Changes to a minibinder against a Bacteroides S24/S26 family peptidase

The target is an S24/S26 family peptidase from Bacteroides.

Target sequence: MKKTFDNVVLLSEVHRLVRRGYAVTIPVRGNSMLPFLADGRDAVVLRAHESSSLRVGTLALVRTGDGRIVLHRIVRRNGRHLWLQGDGNVAQMEEADLADVLAVAVAVVRKERTYPVSGRAWRFYSWCWLHLGHWRRYVLAVYRRLAL

Starting minibinder sequence: SEEERRKMILMLIGLMPVNEGERRKMFESALREYVKDPKNREVFREIVKEAEELLADIDDDDPELDEIMRSLRRLLQ

Predicted complex (target, then binder):
């Protein structure tokens, strides 16, 4: 059964379900993961995580220190400490502890196609994006003009 | 510089999978023009080799990515 909730209620339900072993698909909201994920185009499939699966490149649903919950990419890890950044946010980075991770993305759903994290498309895109560094601002500028 | 060449190529090939139809063709055409310069072409060859190595151990069914990779190889010919 699929319900539409306020953001806080939805995320509490997502966390509960993934802890019970379910995969939960939620729509993408906001533009912090452009160009990889777009509001109104994409959804993500979330599952429970293991510590070893929280590697650089993983998209994780995390609770930040200010109480916000974000779905962003892990860009650095040192032991239990994680640094995350939205693909579309070249200036802002979040920090989290492993205990703050609620779920991980295992696939993207786009126009009824599913792109799993184990696939070549995911690995290819992630490789390009992570190697662009601050050049991501130019990609985002071009993408926003074309996507309208 | 060689770093700038790498970033430009990564930008063009990275935008191909997130676009379809005419927009993807625009990025392919831009890449084709860019790699006419021998310095850019050599950097492009290295990037394609790196991408092939990155993807070599994954055996999935992704015709769209296969088409993109074939397009990149054609530009090296």
């Amino acid at each position: 059964m699929k319900k539409t909730f306020d953001n806080v209620v939805l995320l509490s339900e997502v966390h509960r379900l993934v802890r019970r072993g379910y995969a939960v698909t939620i729509p993408v909201r906001g533009n912090s993961m452009l160009p990889f994920l777009a509001d109104g185009r994409d959804a993500v499939v979330l599952r429970a995580h293991e510590s070893s699966s929280l590697r650089v490149g993983t998209l994780a649903l995390v609770r930040t220190g200010d109480g916000r919950i974000v779905l962003h990419r892990i860009v650095r890890r040192n032991g239990r400490h994680l640094w995350l950044q939205g693909d579309g946010n070249v200036a802002q980075m979040e920090e989290a502890d492993l205990a703050d991770v609620l779920a991980v993305a295992v696939a993207v759903v786009r126009k009824e196609r599913t792109y799993p994290v184990s696939g070549r498309a995911w690995r290819f895109y992630s490789w390009c994006w992570l190697h662009l560094g601050h050049w991501r601002r130019y990609v985002l500028a071009v993408y926003r003009r074309l996507a309208l | 510089s060689e770093e700038e060449r790498r970033k430009m190529i990564l930008m063009l090939i990275g935008l191909m999978p997130v676009n379809e139809g005419e927009r993807r063709k625009m990025f392919e055409s831009a890449l084709r023009e860019y790699v006419k310069d021998p310095k850019n072409r050599e950097v492009f060859r290295e990037i394609v080799k790196e991408a092939e190595e990155l993807l070599a151990d994954i055996d999935d069914d992704d015709p769209e990515l296969d088409e993109i990779m074939r397009s990149l190889r054609r530009l090296l010919q």

All structures and binding outcomes here are predictions drawn from modeled interfaces, not measurements.

The first mutant carries D62K, at a binder loop aspartate that grazes target R120 and A121. With this change, the binder is predicted to bind far more loosely than the starting design. The mutant cannot be placed reliably on the target. A positive lysine is probably unwelcome so close to the target's positive R120.

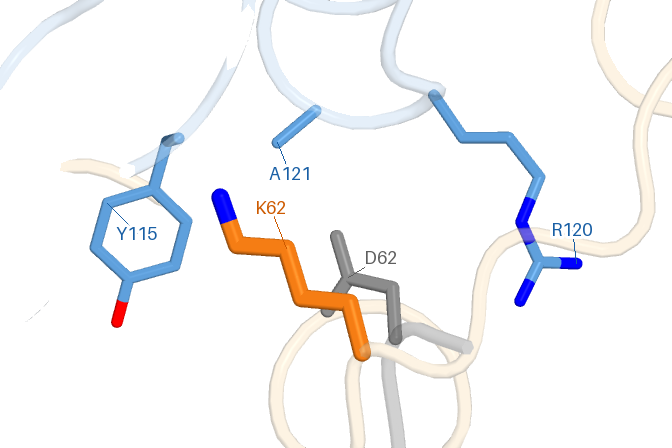
D62K near target Y115, R120 and A121, with the old side chain in gray, the new one in orange and target residues in blue. Here and below, any dashes link polar atoms that lie close in one sampled model; the text goes by what most predictions agree on, which may be fewer bonds.

K7L changes a lysine in the binder's first helix that hydrogen-bonds to the backbone of target H131 and rests against L132 and W135. The binder bearing K7L is predicted to fall far short of the starting design, and no dependable complex emerges. Leucine is hydrophobic but cannot donate a side-chain hydrogen bond, which suggests that this position needs a polar group.

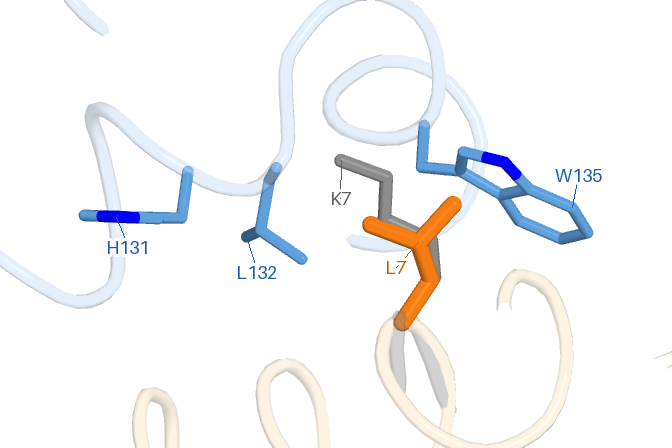
K7L with target H131, L132 and W135.

In E4L/D62N/L65A, the original binder residue E4 lies against target W135, D62 grazes R120 and A121, and L65 leans on R120. Predicted binding is severely impaired. L4 and A65 keep the same partners and N62 forms a backbone hydrogen bond with R120, but binder K7, L10 and A51 lose contact with target L132, C128 and W127, respectively. Weaker hydrophobic packing may be responsible, although no single change can be blamed.

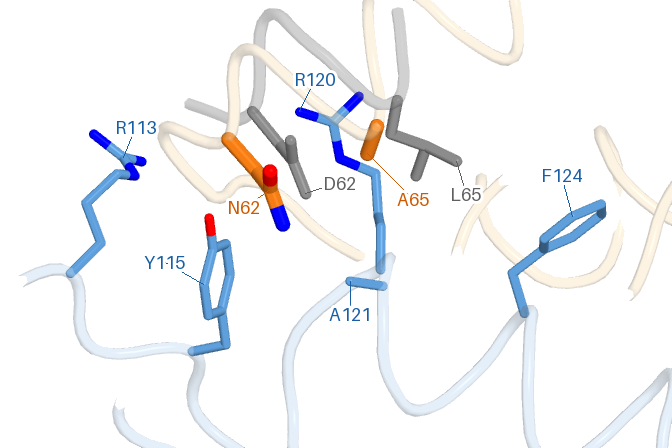
D62N and L65A with target R113, Y115, R120, A121 and F124.

D66W replaces an aspartate in the binder's fourth helix that forms a salt bridge with target R120. The variant is predicted to bind much more loosely, and its position on the target is uncertain. The likely causes are the lost charge pair and the bulk of the tryptophan ring.

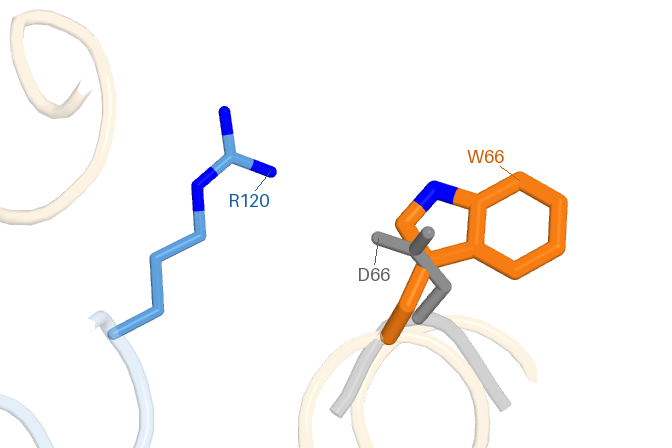
D66W beside target R120.

G14V changes a first-helix glycine that only brushes target C128. The binder bearing G14V is predicted to outperform the starting design and becomes the best design so far. Valine sits against target C128 and W129, and binder L15 reaches V142, although E4, I13 and P17 give up contacts. The added side chain probably fills a hydrophobic gap that glycine leaves empty.

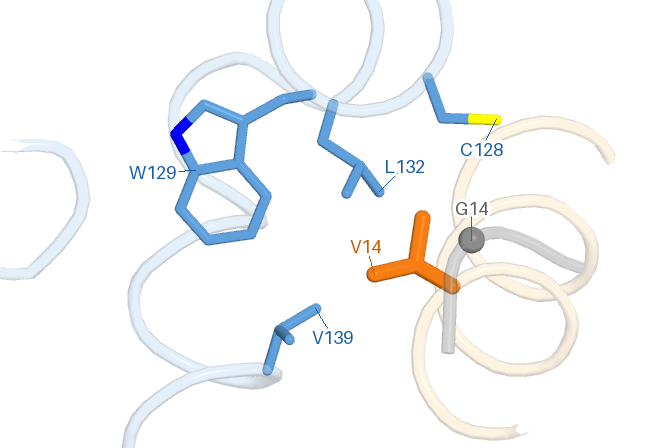
G14V with target C128, W129, L132 and V139.

E20R/I58Q/D60Q alters binder loop residues. E20 forms a salt bridge with target K111, I58 lies along G119, R120 and R123, and D60 holds R120 through a salt bridge and hydrogen bonds. Predicted binding is impaired relative to the G14V design. R20 finds no stable partner, Q58 barely reaches the arginines, and Q60 stays against R120 without a salt bridge. Removing acids that face basic residues plausibly contributes, but the changes are not separated.

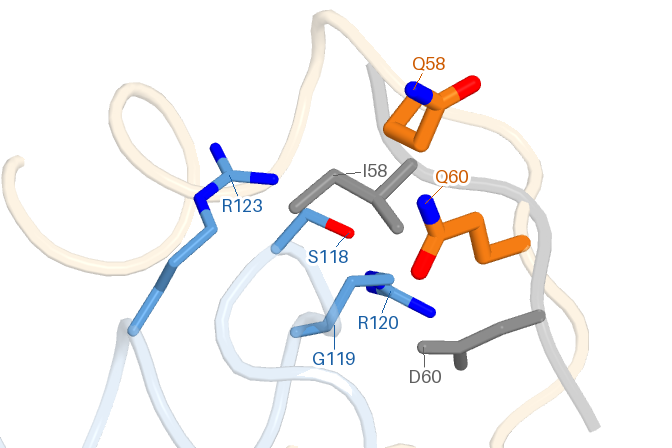
I58Q and D60Q with target S118, G119, R120 and R123.

D62A removes an aspartate that now has marginal contact with target R113, Y115, R120 and A121. The variant is predicted to bind about as before and is not kept. Alanine only skims R120, while binder V14 adds contacts with target Y125 and V139. The acid appears dispensable here, so the penalty for D62K more likely comes from introducing lysine than from losing aspartate.

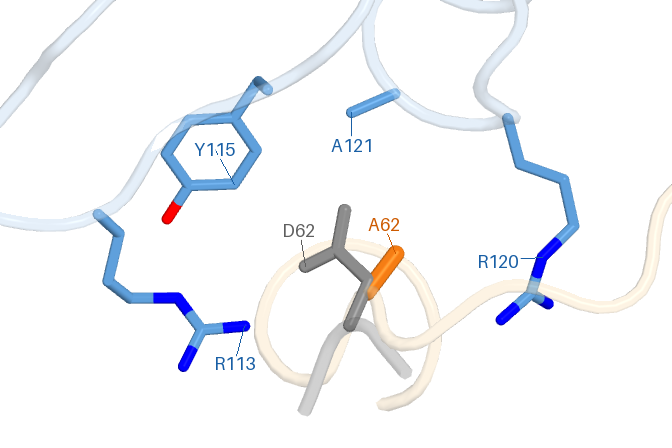
D62A with target R113, Y115, R120 and A121.

M11A shortens a first-helix methionine that rests on target Y138 and V139. The binder bearing M11A is predicted to surpass the best design so far, and the change is carried forward with G14V. Alanine itself makes little contact, but binder V14 gains target Y125 and V139, and L15 moves from V142 to Y143. A smaller side chain may let the helix settle differently. However, D62A gives V14 the same contacts without benefit, so they do not fully explain the gain.

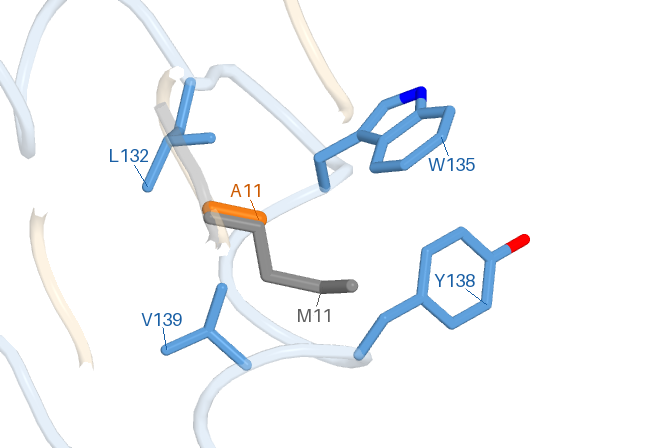
M11A with target L132, W135, Y138 and V139.

K7R replaces the lysine that bonds to the target's H131 backbone and touches L132 and W135. Predicted binding is impaired relative to the G14V/M11A design. Arginine keeps the hydrophobic contacts but hydrogen-bonds to H134 instead, and binder L15 and N19 leave target Y143. Since the charge is unchanged, the larger group and its different bonding geometry may shift the helix unfavorably in this background.

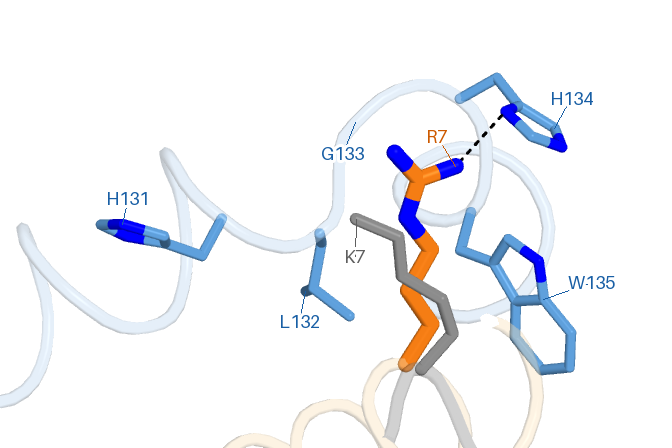
K7R with target H131, L132, G133, H134 and W135.

In V18Y/E50D/D62N, binder V18 starts against target P35, F36, Y125 and Y143, E50 lies on W127, and D62 is at the fringe of the site near R120. The variant is predicted to bind more loosely. Y18 lacks the Y125 contact, and binder L15 and N19 lose Y143, while D50 and N62 keep their predecessors' partners. Tyrosine may be too large for this cluster of rings, but its effect is not isolated.

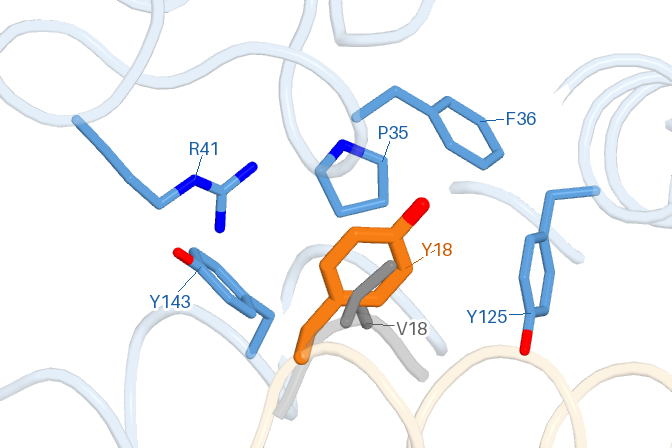
V18Y with target P35, F36, R41, Y125 and Y143.

R23I changes an arginine in the binder's second helix that lies against target L146 and hydrogen-bonds to its backbone. The binder bearing R23I is predicted to underperform the best design so far. Isoleucine still touches L146, but the hydrogen bond disappears, as does the contact of binder M26 with L146. The arginine probably secures this end of the interface in a way that hydrophobic contact alone cannot.

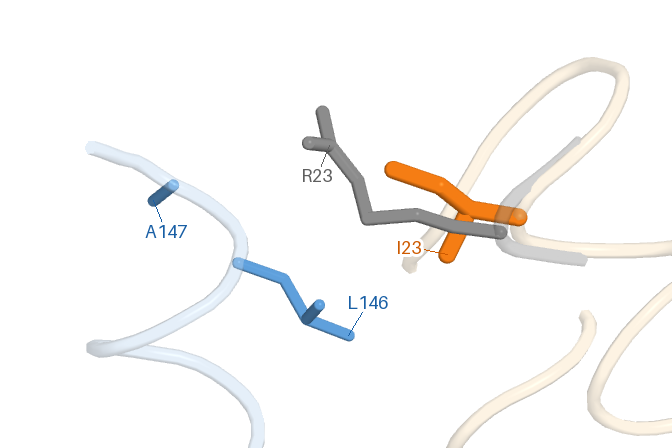
R23I with target L146 and A147.

L65V shortens a fourth-helix leucine that spans target R120 and F124. Predicted binding is sharply impaired. Valine touches R120 and A121 but misses F124, which binder I68 now contacts, and L10 loses target C128. Leucine's reach probably matters, consistent with the poor result for the mutant containing L65A.

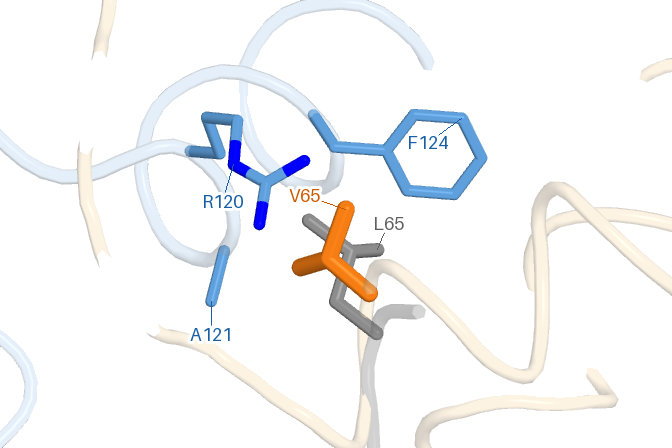
L65V with target R120, A121 and F124.

A11Q replaces the alanine that sits lightly by target L132, W135 and V139. The variant is predicted to bind far more loosely. Glutamine contacts V139, while binder V14 loses Y125 and V139. A polar amide probably suits this hydrophobic patch less well than either alanine or methionine.

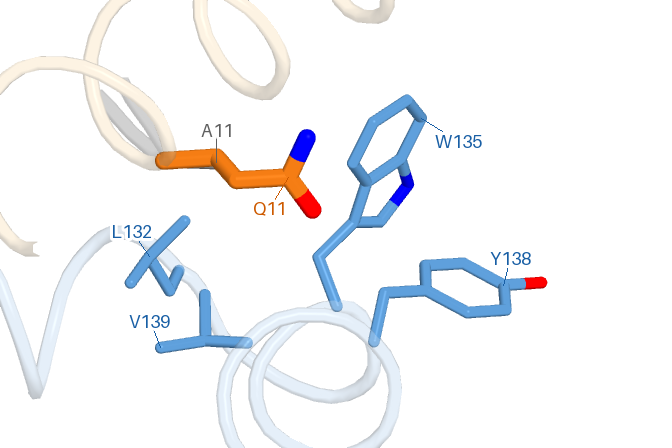
A11Q with target L132, W135, Y138 and V139.

I13A/V14P/I58A changes binder I13, which rests on target F124, V14, which meets Y125, C128 and V139, and I58, which lies along G119, R120 and R123. This binder is predicted to perform far below the best design so far, and its binding mode cannot be established. Both alanines remove hydrophobic surface, and proline can disrupt a helix, so any of the changes could contribute.

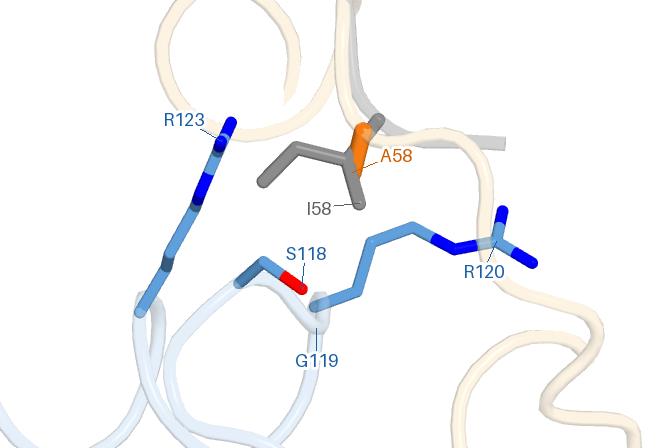
I58A with target S118, G119, R120 and R123.

V18I slightly enlarges the valine set among target P35, F36, Y125 and Y143. Predicted binding is essentially preserved, and the change is not kept. Isoleucine retains only P35 and Y143, and binder L15 and N19 lose Y143. The site seems to tolerate a similar branched side chain. The losses at Y143, also seen in several weaker mutants, are apparently not decisive by themselves.

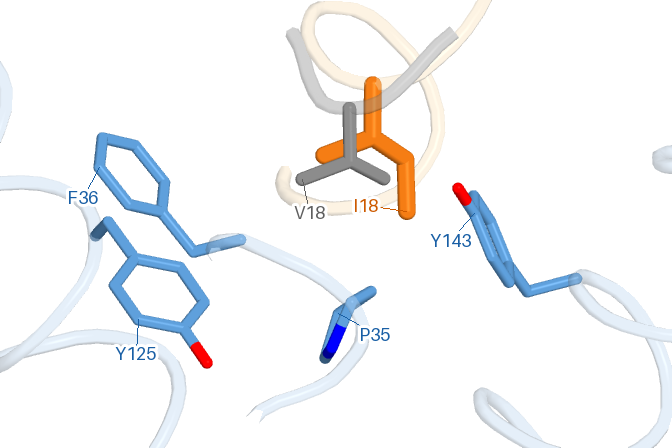
V18I with target P35, F36, Y125 and Y143.

K7S/V14N/E50N replaces binder K7, which bonds to the target's H131 backbone, V14, which meets Y125, C128 and V139, and E50, which lies on W127. The variant is predicted to bind much more loosely. S7 keeps only W135, N14 makes just glancing contacts, and N50 stays on W127. The lost hydrogen bond and a polar residue in a hydrophobic hollow are both plausible causes, but their shares are unknown.

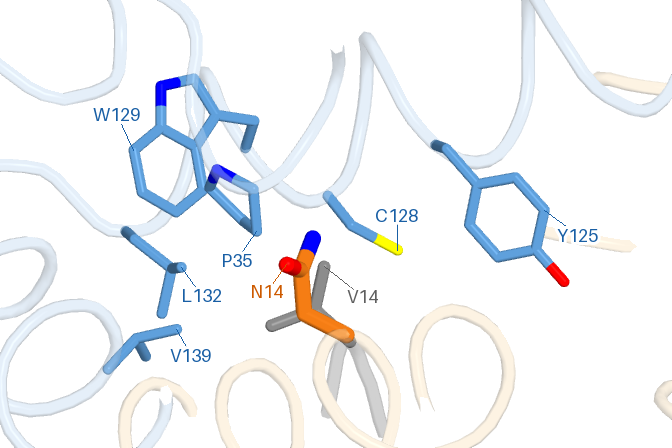
V14N with target P35, Y125, C128, W129, L132 and V139.

K7R/A11M/P17L lies entirely in the binder's first helix. K7 contacts target H131, L132 and W135, A11 grazes L132, W135 and V139, and P17 has no consistent partner. The binder bearing these changes is predicted to outperform the best design so far and replaces it. R7 bonds to H134, the restored M11 returns to Y138 and V139, and L17 covers F124 and Y125. Binder L72 also reaches F124. Leucine may add hydrophobic contact and suit the helix better than proline. Neither R7 nor M11 is favored in the earlier single changes, but P17L is not tested alone, so the gain can be assigned only to the combination.

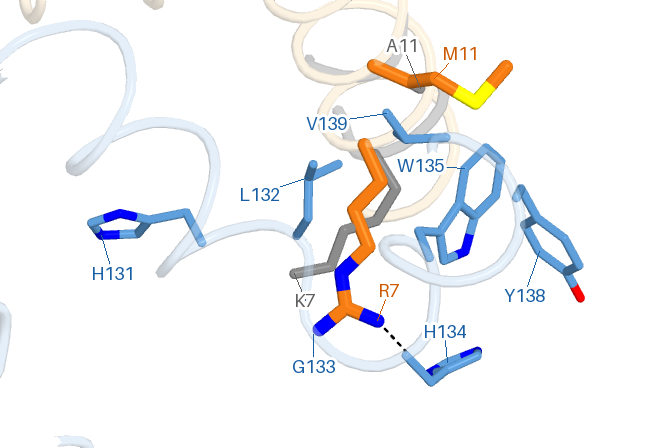
K7R and A11M with target H131, L132, G133, H134, W135, Y138 and V139.

R7H replaces the arginine that bonds to target H134 and rests against L132 and W135. Predicted binding is about the same, and R7 is retained. Histidine keeps both hydrophobic contacts and bonds to the H131 backbone, as lysine does. This suggests that hydrogen bonding matters more here than a full positive charge.

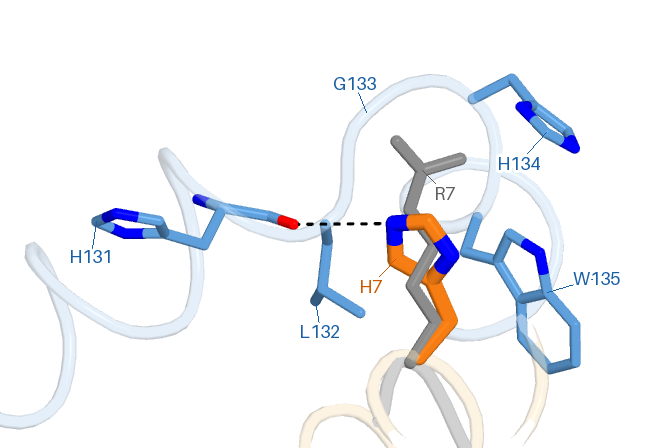
R7H with target H131, L132, G133, H134 and W135.

The best design overall differs from the start by K7R/G14V/P17L. It has a confidently modeled interface and is predicted to bind far better than the starting design.

Final minibinder sequence: SEEERRRMILMLIVLMLVNEGERRKMFESALREYVKDPKNREVFREIVKEAEELLADIDDDDPELDEIMRSLRRLLQ

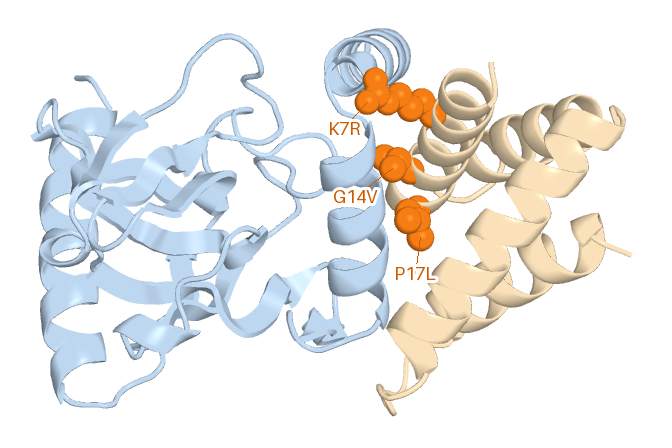
The final complex, with the target in pale blue, the binder in pale orange and the side chains that differ from the start as orange spheres.

The predictions favor a binder that covers the target's hydrophobic helices, from F124 to L146, with closely fitted nonpolar side chains. Binder L10, I13, V14, L15, L17 and V18 form the center of this surface. Valine is preferred over glycine at position 14, and valine or isoleucine suits position 18. Position 11 accepts alanine or methionine, depending on the surrounding sequence. Position 65 favors leucine over shorter side chains, while binder I47, A51, L54, L55, M69 and L72 complete the cover of target W127 and F124.

At the edges, the predictions favor polar partners. Position 7 suits a hydrogen-bond donor that reaches target H131 or H134, and position 23 an arginine that bonds to the L146 backbone. Acids at binder positions 60 and 66 pair with target R120, and E20 pairs with K111, although only D66 is tested alone. The predictions argue against lysine at position 62, tryptophan at 66, glutamine at 11, and purely hydrophobic replacements at 7 or 23. On the weaker evidence of combined changes, they also disfavor proline or asparagine at 14 and tyrosine at 18.